# Side-chain swaps in a minibinder against a bacterial pyrophosphokinase

The starting design was an 81-residue helical minibinder set against a largely helical face of bacterial 2-amino-4-hydroxy-6-hydroxymethyldihydropteridine pyrophosphokinase, an enzyme of folate synthesis. All structures were modelled, so every effect on binding is a prediction rather than a measurement.

Target sequence: MTNTRCTASGRWVTAYLGLGSNMGDAAGNCRKGLSLLDATDGVSVTAVSPFYNSAPVDYTDQDWFVNGAAEIETSLSPLALLDCVKLIEWAVGRRPGIRFGPRILDMDILLYDHRVIVASGLAVPHPRMAKRMFVLKPLCDINPDIVHPVLGVTMGSLLRSCNDPEQRIKPVD

Starting design: MNLTPEELKEKGKIAKEIKDLAEQSTFMKEQYGKDFLDAINGLYEAGEKGDAEAYERYYRILLRLFERNPLLRELFLEDLE

Predicted starting complex, target first:
């Protein structure tokens, strides 16, 4: 039944997520996270990039990551979306008999509509996205014309300016 | 479900942890609302009282919620089985 006091959110926006995993079936972990996200009321996954193997960016002997990006439509508020992705990260990390398994999926909010958000636990645009090949390349595979709302330039322009030879990526698929 | 009173109390403690997590999550409150919170609280109280019949009623309600909500299922079903 629909009436003038509809309780469902009526405003849907486009948001972009970054995905990463470096444990087990890394691409499978990313796909599981996307499946749980797409099954969530108020979220629809509308595009998924190819995945990439990317070199670790710190001094540890970590395995290479698998990275990708997703475009979503969502009626969730920025903080509700953050809670949602954190719960999905937790769900993907569960093991049989272990309720709080290791974090094996990173799911980051990169952009939420055209908004600039600074709140406890949430910064949008994601503060490190503009210089990260493993974020920019998958985003450009989805839509190179996405505009960074603070810098005022497209993802395509940011990708072309990303000349760090230590940021090595290679398509998985 | 044939749980001993000790098993029911242990399941009730687990239900309390889940209830507390849900009450602290903006997303879970908005997404699943009062239906989930009432069911998990009912499970908690039934476990504390050793009331197996009430426990089974709320567990069946939770199973239906899990069928409709894959994230809830993935997060909590195993803990409550």
């Amino acid at each position: 039944m629909t009436n003038t006091r509809c309780t469902a959110s009526g405003r849907w926006v486009t948001a972009y997520l970054g995905l990463g995993s470096n444990m087990g079936d890394a691409a499978g972990n990313c796909r599981k996270g996307l499946s749980l996200l797409d099954a969530t009321d108020g979220v629809s996954v509308t595009a998924v990039s190819p995945f990439y193997n990317s070199a670790p960016v710190d001094y540890t002997d970590q395995d290479w990551f698998v990275n990708g990006a997703a475009e979503i439509e969502t009626s969730l508020s920025p903080l509700a979306l953050l809670d949602c992705v954190k719960l999905i990260e937790w769900a993907v990390g569960r093991r049989p008999g272990i309720r709080f398994g290791p974090r094996i999926l990173d799911m980051d909010i990169l952009l939420y509509d055209h908004r600039v958000i600074v709140a406890s636990g949430l910064a949008v645009p994601h503060p490190r996205m503009a210089k990260r090949m493993f974020v920019l390349k998958p985003l450009c595979d989805i839509n190179p014309d996405i505009v960074h709302p603070v810098l005022g330039v497209t993802m395509g322009s940011l990708l072309r300016s990303c000349n760090d030879p230590e940021q090595r990526i290679k398509p998985v698929d | 479900m044939n749980l001993t009173p000790e098993e029911l109390k242990e399941k009730g403690k687990i239900a309390k942890e889940i209830k507390d997590l849900a009450e602290q999550s903006t997303f879970m409150k908005e997404q699943y609302g009062k239906d989930f919170l009432d069911a998990i609280n009912g499970l908690y109280e039934a476990g504390e009282k050793g009331d197996a019949e009430a426990y089974e009623r709320y567990y069946r309600i939770l199973l239906r919620l899990f069928e409709r909500n894959p994230l809830l299922r993935e997060l909590f079903l195993e803990d409550l089985e």

From the binder's second helix, Phe27 lay among target Thr40, Leu76, Ala80, Asp83, Cys84 and Leu87. From its fifth, Leu71, Leu75 and Phe76 covered a hydrophobic patch formed by target Leu87, Ile88, Trp90 and Ala91. Binder Glu17, Glu74 and Asp79 made salt bridges with target Arg99, Lys32 and Arg94, respectively. Each candidate was made from, and compared with, the best design so far, termed the parent sequence.

## Phe27 to Leu

The Phe27 to Leu swap was predicted to hurt binding severely. Leucine still touched target Leu76, Asp83 and Cys84 but no longer reached Thr40, Ala80 or Leu87, suggesting that it was too small to fill the ring's place.

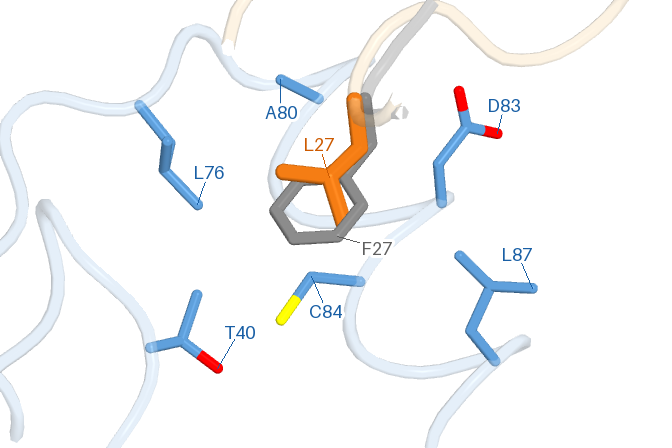
Phe27 (gray) to Leu (orange), with target Thr40, Leu76, Ala80, Asp83, Cys84 and Leu87 in blue. Only one of the repeated predictions is pictured each time, with dashes for its possible hydrogen bonds; the description keeps to bonds found in a majority of the models.

## Glu17 to Asp, Leu21 to Tyr, Glu78 to Gln, Asp79 to Tyr

Together, these swaps tended to worsen predicted binding. Binder Asp17 preserved the pairing with target Arg99, but position 21 left target Trp90 for Leu87. Tyr79 gave up the salt bridge to target Arg94, and its contacts with Ile98, Arg99 and Phe100 apparently did not compensate.

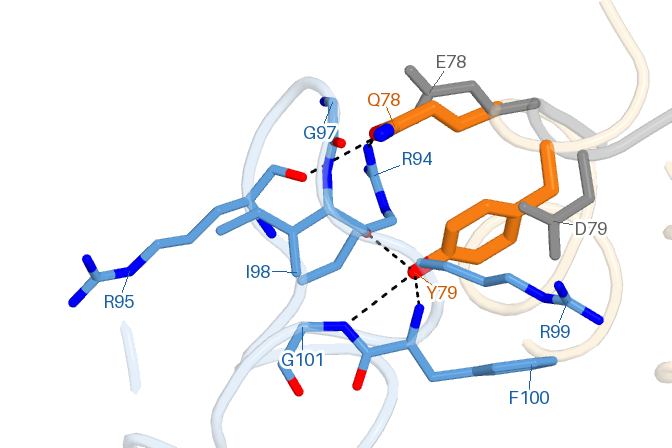
Asp79 to Tyr and Glu78 to Gln, near target Arg94, Ile98, Arg99 and Phe100.

## Asp79 to Asn

Against the parent sequence, Asp79 to Asn was predicted to give a far poorer binder. The neutral amide lost the salt bridge to target Arg94 and hydrogen-bonded to the backbone of target Ala91. The binder also shifted, parting its Glu17 from target Arg99, so the charge may have helped hold the pose.

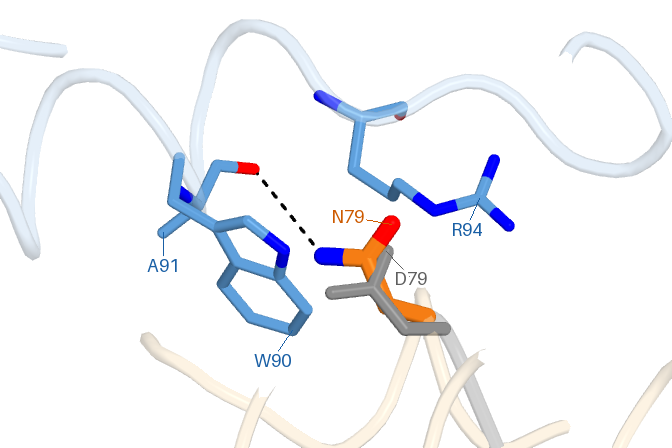
Asp79 to Asn near target Trp90, Ala91 and Arg94, with the old binder overlaid on the new pose.

## Ser25 to Asn

With Ser25 swapped to Asn, the modelled binder appeared to outbind the parent sequence, and replaced it. The loop serine had only grazed target Asp83 and Leu87. Asparagine rested against Asp83, while binder Thr26 gained contact with target Leu79 and Ala80. A slightly longer polar side chain may have seated this region better.

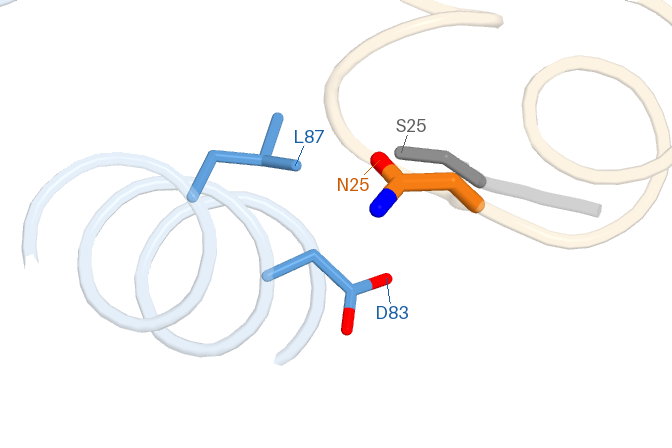
Ser25 to Asn, beside target Asp83 and Leu87.

## Thr26 to Ile, Glu74 to Trp, Glu78 to Asp, Asp79 to Leu

This set amounted to a neutral edit for predicted binding and was not kept. Binder Trp74 exchanged the salt bridge with target Lys32 for packing on Ala91 and Arg94 through Pro96. Binder Leu79 lost the ionic links to target Arg94 and Arg99 but lay against both, while binder Asp78 still paired with Arg94. Gains and losses may have cancelled.

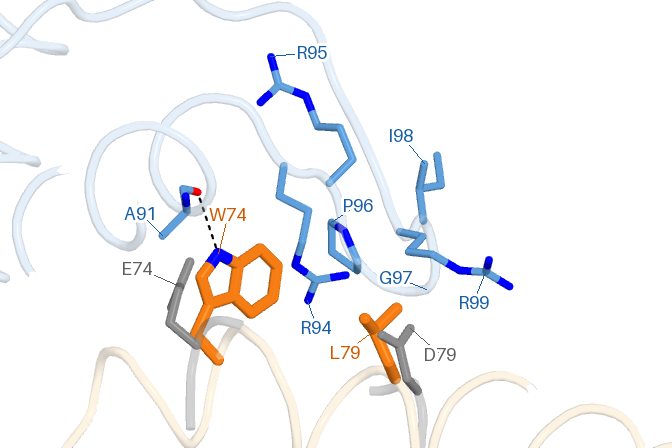
Glu74 to Trp and Asp79 to Leu, near target Ala91, Arg94, Pro96 and Arg99.

## Asn25 to Ile

What Asn25 to Ile did to predicted binding was reduce it sharply. Asparagine had lain against target Asp83, whereas this candidate could not be placed reliably. A branched, nonpolar side chain may suit neither the loop nor its acidic neighbour.

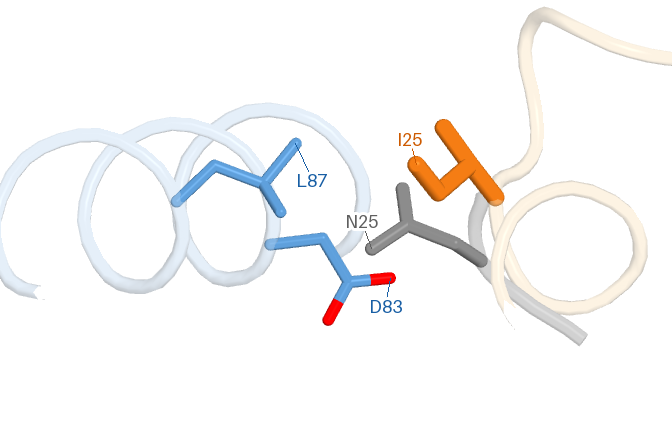
Asn25 to Ile, overlaid on the earlier pose beside target Asp83 and Leu87.

## Gln31 to Phe, Asn69 to Gln, Leu71 to Arg, Phe76 to Gln

These changes badly hurt predicted binding, leaving no dependable pose. Binder Gln31 had hydrogen-bonded to the backbone of target Asp41, and Leu71 and Phe76 had covered target Leu87, Ile88 and Trp90. Charged or polar groups probably suited that patch poorly, although no swap was isolated.

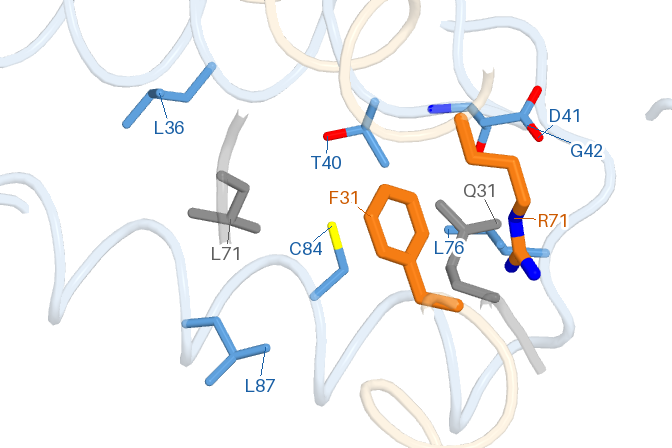
Leu71 to Arg and Gln31 to Phe, overlaid on the earlier pose near target Leu36, Asp41 and Leu87.

## Glu78 to Asp

Glu78 to Asp tended to leave computed binding alone and was not retained. The shorter acid lost a salt bridge to target Arg94 and a hydrogen bond to the Gly97 backbone, which suggests that both were dispensable here.

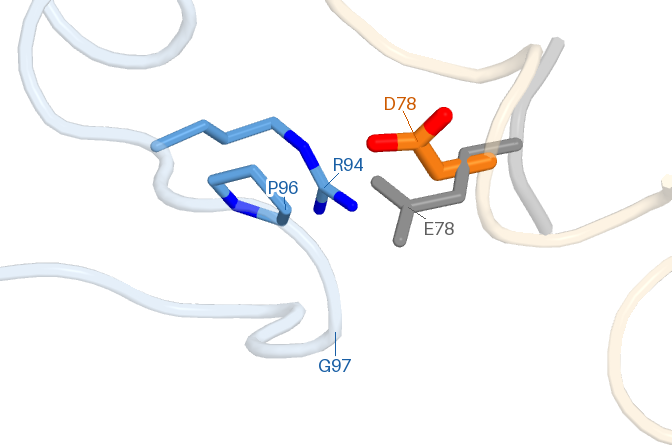
Glu78 to Asp, near target Arg94, Pro96 and Gly97.

## Gln24 to Arg

Relative to the parent sequence, Gln24 to Arg was expected to yield a poorer binder. Glutamine had made no lasting contact, and arginine merely brushed target Asp83. Binder Asp79 lost its salt bridge to target Arg99, but the local contacts did not explain the decline.

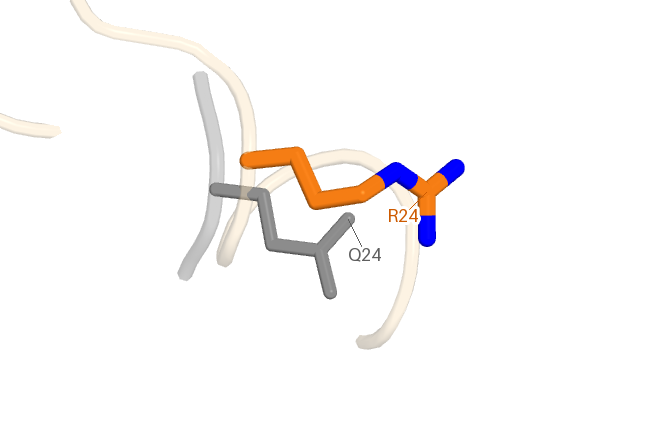
Gln24 to Arg, with no target residue near enough to be drawn.

## Leu75 to Ala

With Leu75 swapped to Ala, the candidate was predicted to outbind the parent sequence and was carried forward. Alanine gave up packing on target Trp90 and Ala91 but kept Leu87 and the backbone hydrogen bond to Arg94. Binder Leu71, Glu74 and Phe76 gained packing on target Leu36, Lys32 and Leu87, respectively, perhaps because less bulk let the fifth helix settle.

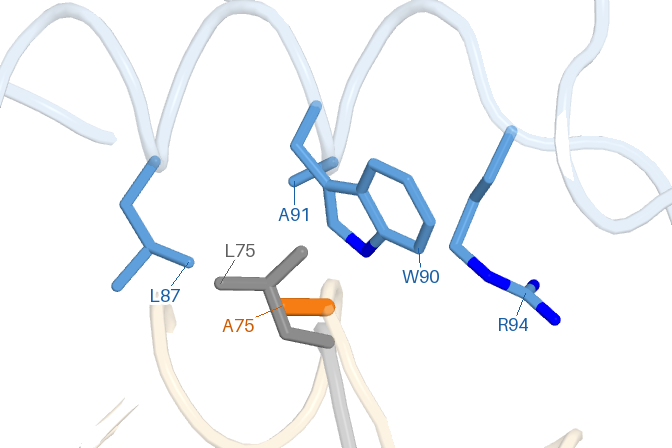
Leu75 to Ala, beside target Leu87, Trp90, Ala91 and Arg94.

## Thr26 to Tyr, Glu30 to Lys, Ala75 to Phe, Glu78 to Asp

This combination was a large downgrade to predicted binding, and its placement was uncertain. Binder Thr26 and Ala75 had sat against target Ala80 and Leu87, respectively. Aromatic rings might have crowded those sites, though the other swaps could have contributed.

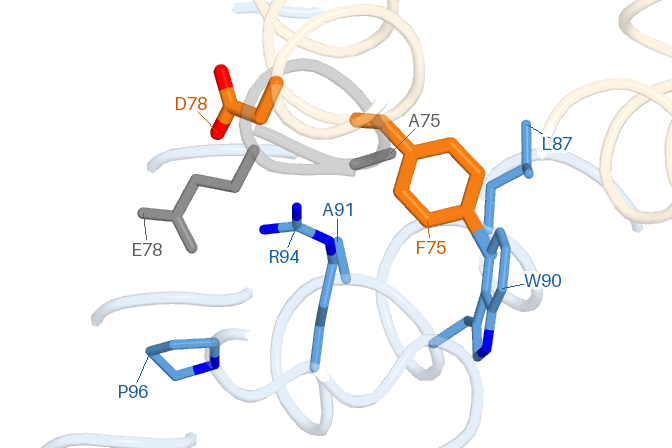
Ala75 to Phe and Glu78 to Asp, near target Leu87, Trp90 and Arg94.

## Glu30 to Met, Gln31 to Tyr, Pro70 to Asp, Glu78 to Ile

The effect of these swaps was to reduce computed binding greatly. Binder Tyr31 lay against target Asp41 and Leu76 without glutamine's hydrogen bond. Binder Asp70 only skimmed target Ala39, where proline had packed, and Ile78 traded a salt bridge with target Arg94 for packing. Their separate costs remained unknown.

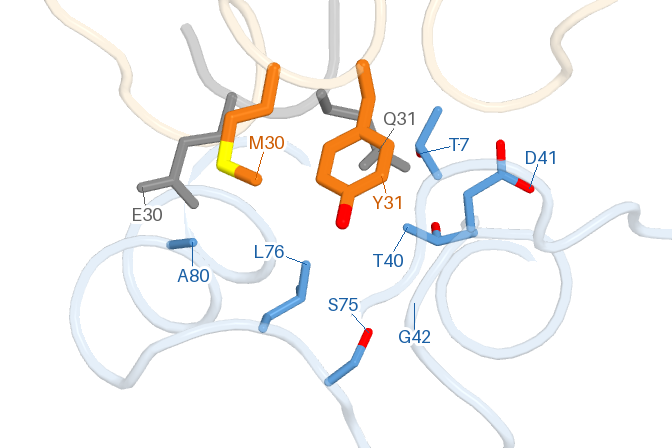
Gln31 to Tyr and Glu30 to Met, near target Asp41, Leu76 and Ala80.

## Gln24 to Arg, Thr26 to Ile, Asp35 to Glu, Tyr44 to Arg

These swaps helped predicted binding, and all entered the parent sequence. Binder Ile26 added target Leu79 to threonine's contacts with Ala80 and Asp83. Arg24 only grazed target Asp83, and positions 35 and 44 made no stable contact before or after. Extra hydrophobic packing was plausible, but credit could not be assigned: Ile26 had appeared in a neutral candidate, and Arg24 alone had been unfavorable.

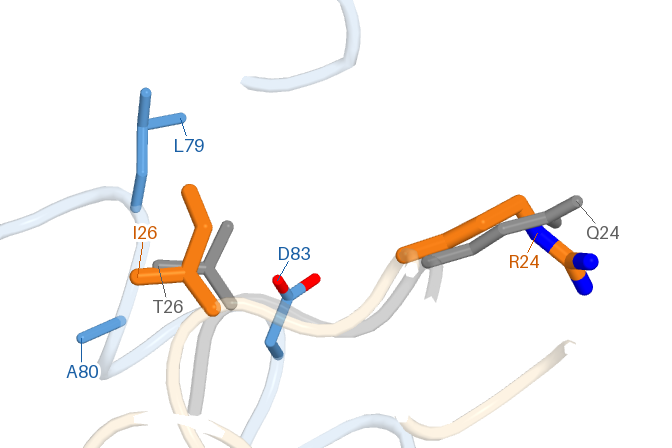
Thr26 to Ile and Gln24 to Arg, near target Leu79, Ala80 and Asp83.

## Ile14 to Tyr, Asn25 to His, Phe27 to Met, Glu74 to Trp

This group worsened modelled binding steeply, and no trustworthy pose emerged. It replaced the Phe27 ring along with residues contacting target Arg99, Asp83 and Lys32, probably disturbing too many supports at once.

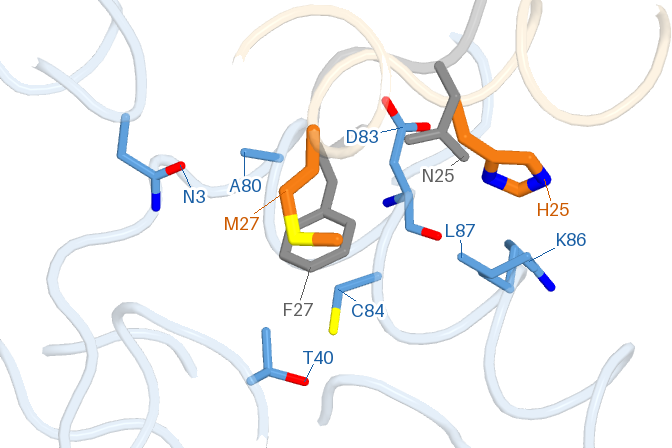
Phe27 to Met and Asn25 to His, near target Thr40, Asp83, Cys84 and Leu87.

## Glu10 to Leu, Arg24 to Gln, Phe27 to Asp, Leu71 to Met

Against the parent sequence, this candidate was predicted to be a far poorer binder, with no reliable placement. Aspartate at position 27 would bring a charge into phenylalanine's mostly nonpolar site beside target Asp83, a likely liability that was not tested alone.

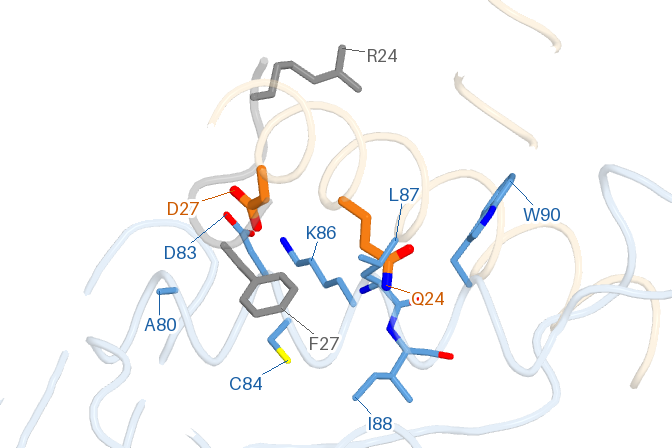
Phe27 to Asp and Arg24 to Gln, overlaid on the earlier pose near target Ala80, Asp83, Cys84 and Leu87.

## Phe27 to Leu, Gln31 to Thr, Pro70 to Ile, Phe76 to Tyr

With these swaps in place, the modelled binder appeared to underperform the parent sequence by a wide margin. Binder Leu27 retained only target Leu76 and Cys84, Thr31 lost the hydrogen bond to target Asp41, and Tyr76 left target Trp90. The result was consistent with that of Leu27 alone.

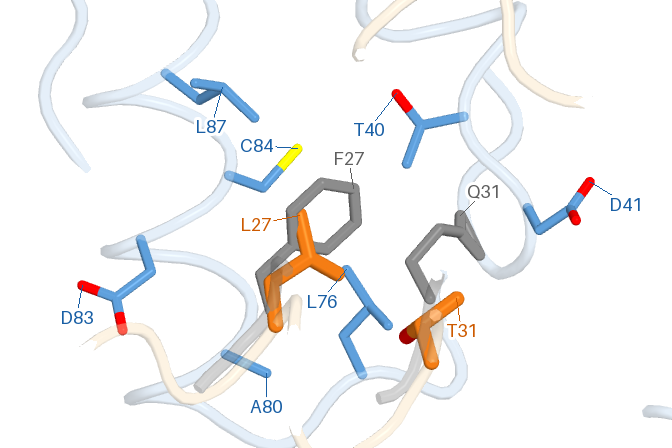
Phe27 to Leu and Gln31 to Thr, near target Asp41, Leu76, Cys84 and Leu87.

## The final design and the target's preferences

The best design combined Gln24 to Arg, Ser25 to Asn, Thr26 to Ile, Asp35 to Glu, Tyr44 to Arg and Leu75 to Ala. It was predicted to bind far better than the starting design, through a confidently modelled interface.

Final design: MNLTPEELKEKGKIAKEIKDLAERNIFMKEQYGKEFLDAINGLREAGEKGDAEAYERYYRILLRLFERNPLLREAFLEDLE

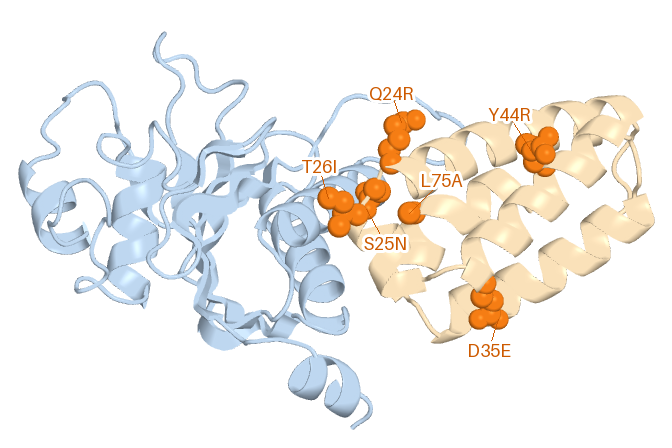
The final complex, with the target pale blue, the binder pale orange and the changed side chains as orange spheres.

The predictions favored two hydrophobic footholds meeting at target Leu87. One was the aromatic ring of binder Phe27, accompanied by a compact polar Asn25 at target Asp83, nonpolar Ile26 and Met28, and a Gln31 amide bonding to the target's Asp41 backbone. The other was binder Leu71 and Phe76, with a small alanine at position 75. Around these, binder acids at 17, 74 and 79 met target Arg99, Lys32 and Arg94, although the latter two acids were replaceable in one combination.

Single swaps argued against leucine at binder position 27, isoleucine at 25, asparagine at 79 and, on its own, arginine at 24. Combined swaps suggested, less firmly, avoiding bulk at 75 and charged or polar groups at 27, 71 and 76.